Designing a minibinder against a dihydrofolate reductase

The target was dihydrofolate reductase from Salinivirgaceae: MKQKAEIAMIVAADQADGIGEDNNLPWHISADLKRFKALTTGHTIVMGRKTWESLPKKPLPNRKNVVLTRNSNFNAAGATVIHDPEELQNIAKNHDKIFIIGGAEIYRIFYPKARYLYLTRIKDRFECDTYLDFYNPKHWQTTYESNTLTDEKTNMEYQFINLKKKP

The starting binder had 74 residues: MSPRERVVDRLVRRLQRKMFPLIERDGERPTERLAERAKEAIREAGERLGLSARQTRKFQYRIENLFSMYVFIQ

The site spanned the target's loop from E21 to H28, the helix bearing L33, F36 and K37, the stretch from E53 to R63, and the loop carrying K153 and T154. The binder lay against it mainly through its third helix, with some help from its first. All structures and binding effects described here came from computational prediction, not from experiment. Each step made substitutions in the incumbent, the best binder up to that point, and was judged against it.

Step 1. I73M changed a residue near the end of the binder's third helix that packed against target L33, F36 and L60 and made a backbone hydrogen bond to R63. With this substitution, binding was predicted to improve. Methionine kept those contacts and also reached target K37, while binder F72 gained contacts with S30, L33 and K37. A longer, unbranched side chain probably fitted this hydrophobic patch better. The variant became the incumbent.

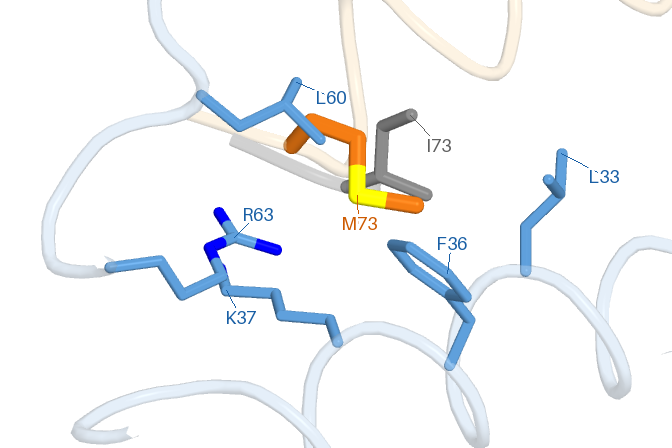
I73M beside target L33, F36, K37, L60 and R63, with the old side chain in gray, the new one in orange and target residues in blue. In every panel, a dashed line is a polar contact in that particular model; a bond that most other predictions lack is treated as absent in the text.

Step 2. E24D shortened an acidic residue in the binder's first helix that only grazed target P56. The substitution had a neutral influence on predicted binding. Aspartate formed a salt bridge with target K57, but exposed ion pairs compete with water and often contribute little, which may have applied here. The incumbent stayed.

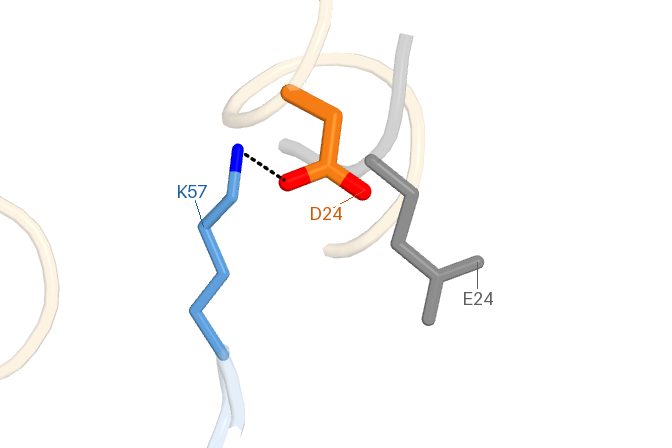
E24D near target K57, with the old binder laid onto the new pose.

Step 3. F20R/F72H replaced two binder phenylalanines. F20, in the first helix, rested on target P56; F72, in the third, lay against S30, L33 and K34 and made a backbone hydrogen bond to K37. Assessed together, the pair outperformed the incumbent in the prediction. R20 packed on target S54 and hydrogen-bonded to its backbone, while H72 retained L33 and K34. Polar side chains may have suited these partly polar surroundings, although neither substitution could be credited alone. Both were carried forward.

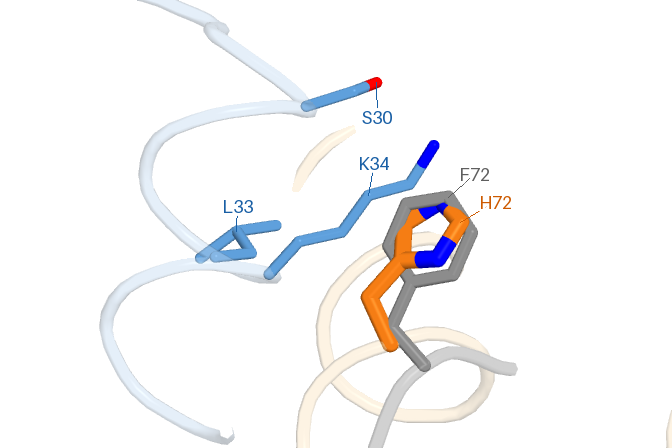
F72H with target S30, L33 and K34.

Step 4. M1L/Y61F/E64D altered the binder's first residue, which brushed target E21, and two in its third helix. Y61 packed against target W27, H28, T154 and M156, and E64 lay on H28 and formed a salt bridge with K153. With these made, modelled binding was essentially untouched. L1 remained peripheral, F61 kept the ring's contacts and added P26, and D64 kept H28 without the bridge. The tyrosine hydroxyl and the bridge itself thus seemed dispensable, at least in combination. None was kept.

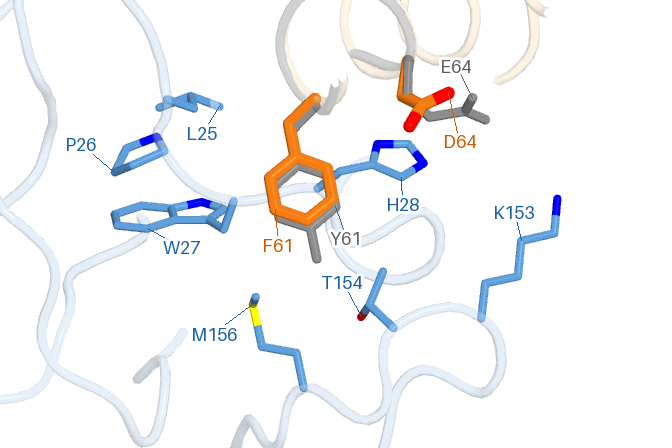
Y61F and E64D among target L25, P26, W27, H28, K153, T154 and M156.

Step 5. M73I restored the binder's original isoleucine where methionine lay against target L33, F36 and L60. The substitution strongly disfavored predicted binding. Isoleucine touched the same residues, although binder R20 lost its packing on target S54 and binder K58 its salt bridge with target E127. As in step 1, the likely difference was quality of fit, which the identity of the neighbors did not reveal. M73 stayed.

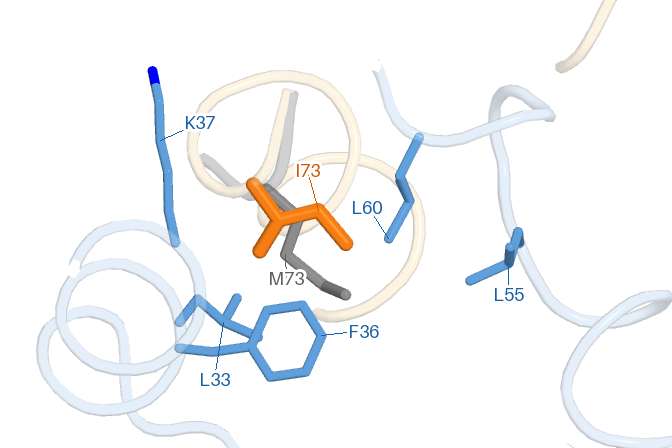
M73I with target L33, F36, K37, L55 and L60.

Step 6. M69I changed a methionine in the binder's third helix that packed against target L33, L55 and P56. In the computed comparison, the variant fell far below the incumbent. Isoleucine kept L33 and P56 but no longer reached L55. It is similarly hydrophobic but shorter and branched near the backbone, so reach and flexibility probably mattered. M69 was retained.

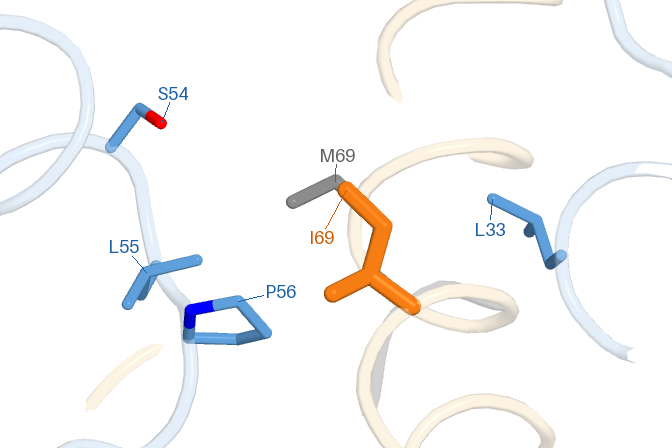
M69I with target L33, S54, L55 and P56.

Step 7. R54E reversed a charge early in the binder's third helix, where arginine formed a salt bridge with target D124 and a hydrogen bond to the backbone of R125. With this made, binding was expected to be severely compromised. Glutamate found no stable partner. It could not donate the hydrogen bond and was probably repelled by D124. The substitution was discarded.

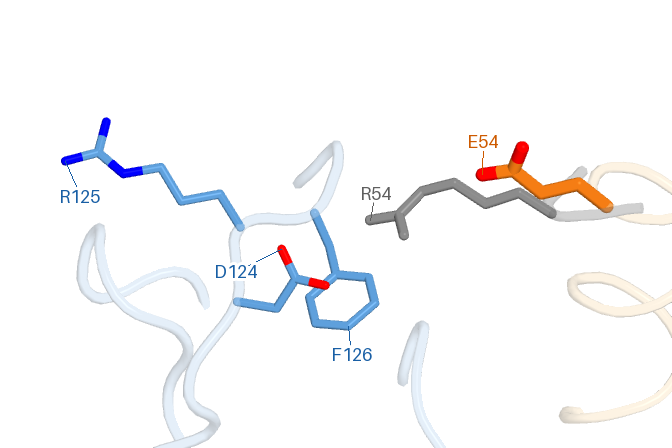
R54E near target D124, R125 and F126.

Step 8. R54M/Y61H replaced the same binder arginine, the partner of target D124 and R125, along with the tyrosine lying on W27, H28, T154 and M156. The pair weighed heavily against predicted binding. No reliable bound arrangement emerged, so new contacts could not be read. Losing the positive charge, making the ring smaller and more polar, or both could have been responsible. The incumbent stood.

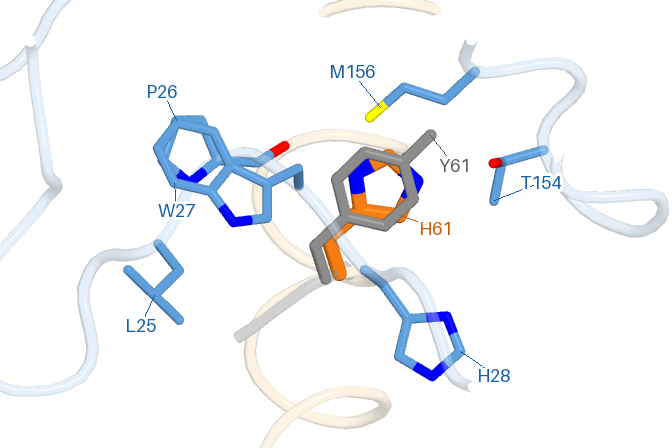
Y61H with target L25, P26, W27, H28, T154 and M156.

Step 9. E64Y put an aromatic ring in place of the binder glutamate that touched target H28 and paired with K153. The variant underperformed the incumbent by a wide predicted margin and was dropped. Tyrosine packed against both residues but offered no charge. Since aspartate had been tolerated without a salt bridge in step 4, the cost probably came from added bulk or from losing negative charge near K153.

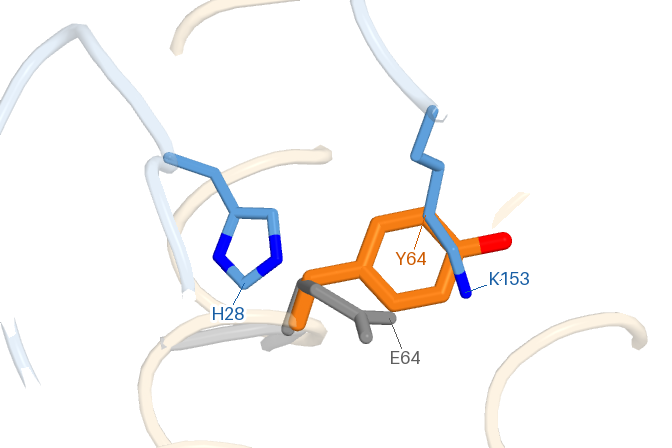
E64Y beside target H28 and K153.

Step 10. R62N shortened and neutralized a residue in the binder's third helix that packed on target N24. With this substitution, computed binding was greatly weakened. Asparagine still touched N24, but binder R13 and K58 lost their salt bridges to target D22 and E127, and binder R54 its hydrogen bond to R125. Arginine's length or charge may have helped seat the binder along this acidic side of the site. R62 remained.

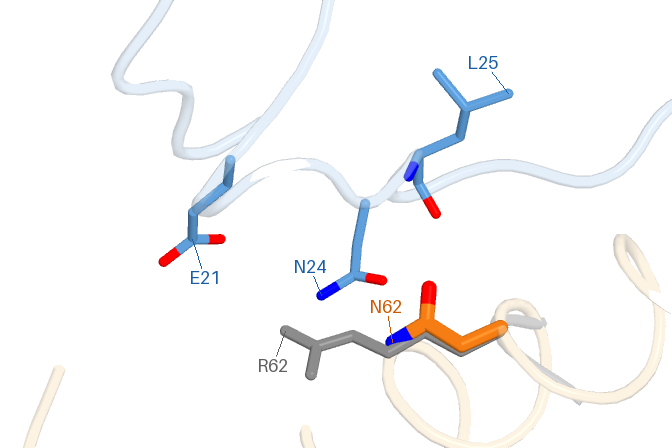
R62N near target E21, N24 and L25.

Step 11. N65L/L66R changed neighbors in the middle of the binder's third helix. N65 hydrogen-bonded to target H28 and the backbone of W27, while L66 packed on P56. Together the substitutions strongly disfavored binding in the prediction, which yielded no dependable placement of the binder. A leucine side chain cannot make asparagine's hydrogen bonds, and arginine brought charge to a nonpolar contact; either might have explained the loss. Neither was adopted.

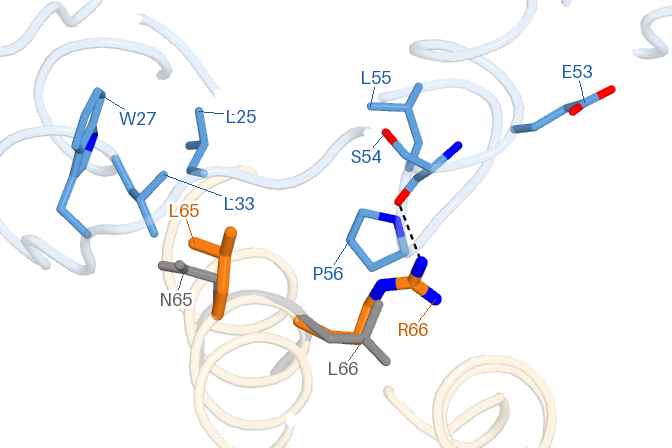
N65L and L66R with target L25, W27, L33, E53, S54, L55 and P56.

Step 12. L66F/S68G/Q74N altered the binder leucine on target P56, a serine that skimmed H28, S30 and L33, and the terminal glutamine. That glutamine packed on target K57 and P61 and hydrogen-bonded to K57 and, through backbone, K37. The variant was predicted to outperform the incumbent by a wide margin. F66 stayed on P56, G68 only brushed L33, and N74 kept all but the hydrogen bond to K57. Elsewhere, binder M1 and I23 met target D22 and K57, and binder R20 bonded to the P56 backbone, while the bridge from binder R13 to D22 disappeared. Aromatic rings pack well on proline, and glycine may have allowed a closer approach, but the contributions were not separated. This became the incumbent.

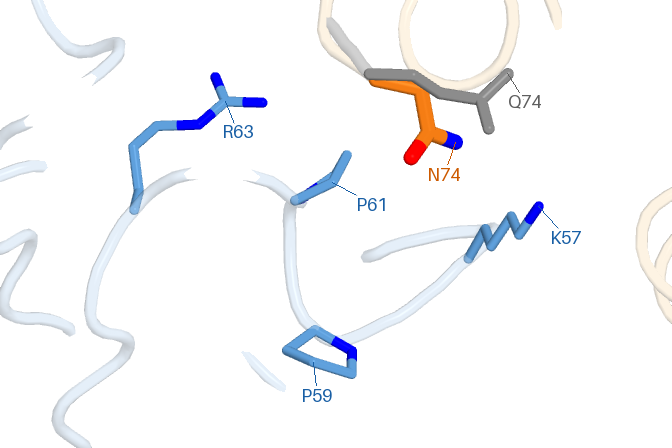
Q74N with target K57, P59, P61 and R63.

Step 13. R33A/A41E/E64L changed two residues in the binder's second helix, neither in stable contact with the target, and the glutamate beside target H28 and K153. With these made, binding was predicted to be compromised. Positions 33 and 41 still made no lasting contact, and L64 kept only H28. Loss of the charge facing K153 was the most direct explanation, though indirect effects were possible. The incumbent stayed.

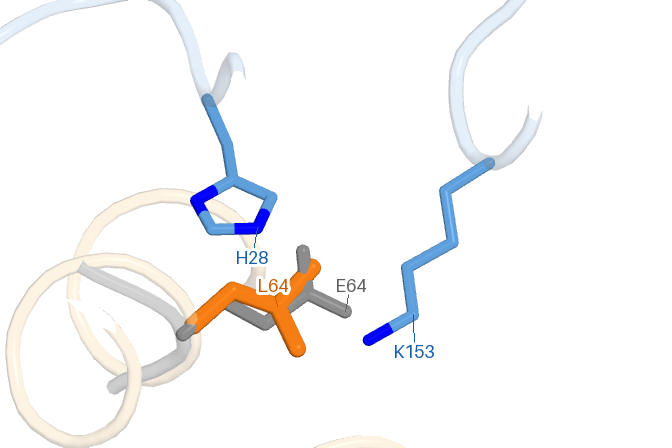
E64L beside target H28 and K153.

Step 14. E24D/I42V/E64L combined changes at binder positions 24 and 42, both then without a persistent target contact, with replacement of the glutamate paired to target K153. The set disfavored modelled binding and was not kept. D24 and V42 found no partners, while L64 packed on both H28 and K153. Nonpolar contact with the lysine apparently did not replace charge attraction.

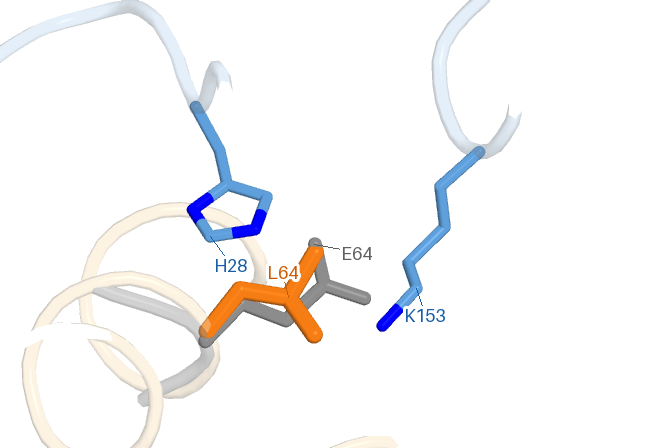
E64L with target H28 and K153.

Step 15. E44R/S52T/E64L changed the same binder glutamate along with a second-helix residue and a loop residue that had no regular target partners. The variant underperformed the incumbent in the prediction and was set aside. R44 and T52 stayed uninvolved, L64 touched only target H28, and binder R20 lost its bonds to the backbone of E53 and L55. A similar loss with different companions pointed increasingly to E64L.

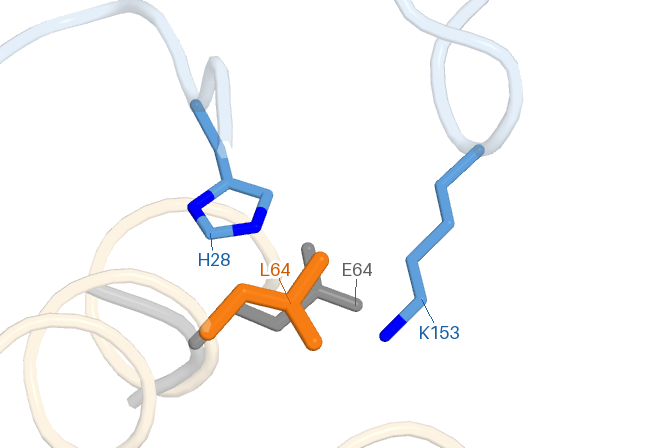
E64L next to target H28 and K153.

Step 16. N74D added negative charge to the binder's last residue, which packed on target K57 and P61 and made a backbone hydrogen bond to K37. With this made, binding was expected to be badly compromised. Aspartate kept the backbone bond and formed a salt bridge with K57, but gave up the packing, and binder I23 also left K57. The ion pair probably did not repay that loss and the cost of drawing a charge out of water. N74 stayed.

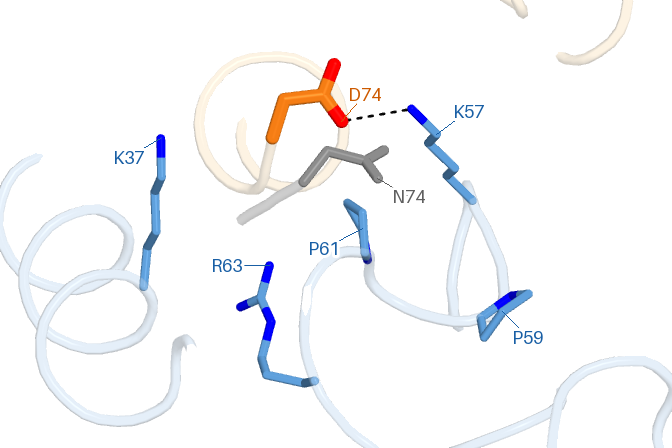
N74D among target K37, K57, P59, P61 and R63.

Step 17. R20W/E64Y/N74G replaced the binder arginine that hydrogen-bonded to the backbone of target E53, L55 and P56, the glutamate paired with K153, and the asparagine on K57 and P61. The combination strongly disfavored predicted binding and was rejected. W20 traded those hydrogen bonds for packing on P56 and K57, Y64 kept only H28, and G74 scarcely met the target. E64Y had been costly alone in step 9, so the share of the other two was uncertain.

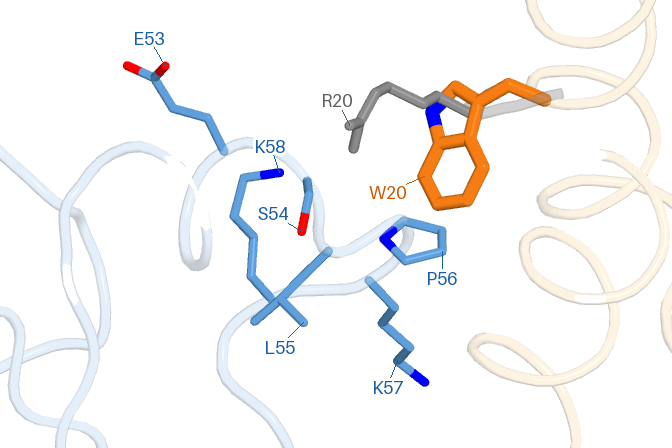
R20W with target E53, S54, L55, P56, K57 and K58.

Step 18. R33A/E64L changed the binder's second-helix arginine, which had no stable target contact, and the glutamate against target H28 and K153. The variant ranked below the incumbent in predicted binding and was not adopted. A33 made no lasting contact, and L64 kept H28 without the salt bridge. Leaving out A41E had not rescued step 13, which again implicated E64L, although it was never tested alone.

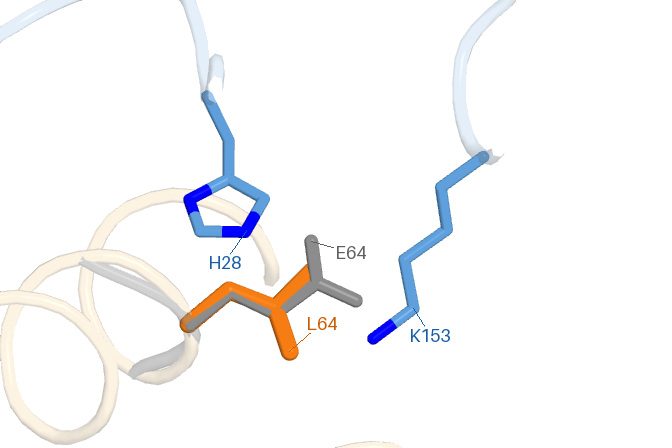
E64L near target H28 and K153.

The best design overall came from step 12 and carried F20R/L66F/S68G/F72H/I73M/Q74N relative to the start. It was predicted to bind far better than the starting binder, with a confidently modelled interface.

Its sequence was: MSPRERVVDRLVRRLQRKMRPLIERDGERPTERLAERAKEAIREAGERLGLSARQTRKFQYRIENFFGMYVHMN

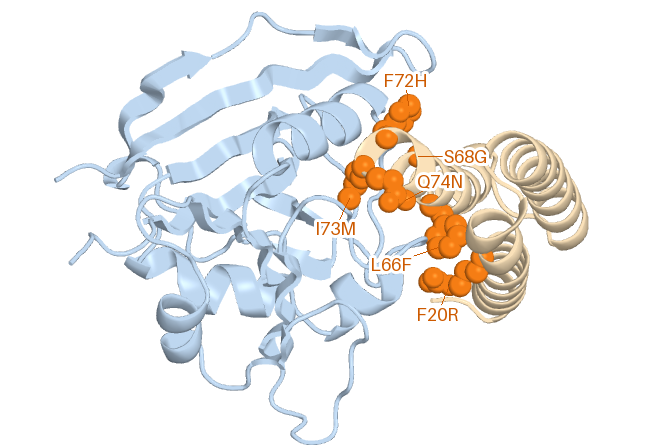
The whole final complex, with the target in pale blue, the binder in pale orange and the side chains that differ from the start as orange spheres.

For this target, the predictions favored a binder whose third helix carried most of the interface. Long, flexible hydrophobic side chains suited binder position 73, against target L33, F36 and L60, and position 69, near P56; methionine beat isoleucine at both. The best design also placed binder F66 and Y70 on target P56, an aromatic ring at 61 against P26, W27, H28 and T154, and histidine at 72 against the target helix, with glycine at 68. Support for several of these came only from modelled contacts or combined substitutions.

Around that packing, the predictions favored specific polar groups on the binder: an acid at 64 near target K153, asparagine at 65 bonding to W27 and H28, arginine at 62 by N24, arginine at 20 along the backbone from E53 to P56, and a neutral amide at 74 on K57 and P61. Arginine was also preferred at 54, although its contacts with target D124 and R125 were not evident in the final interface. The choices to avoid were branching near the backbone at 69 or 73, an acid at 54 or 74, a short neutral residue at 62, tyrosine or probably leucine at 64, and the paired changes R54M/Y61H and N65L/L66R. A new salt bridge to target K57 brought no predicted gain from either position that formed one.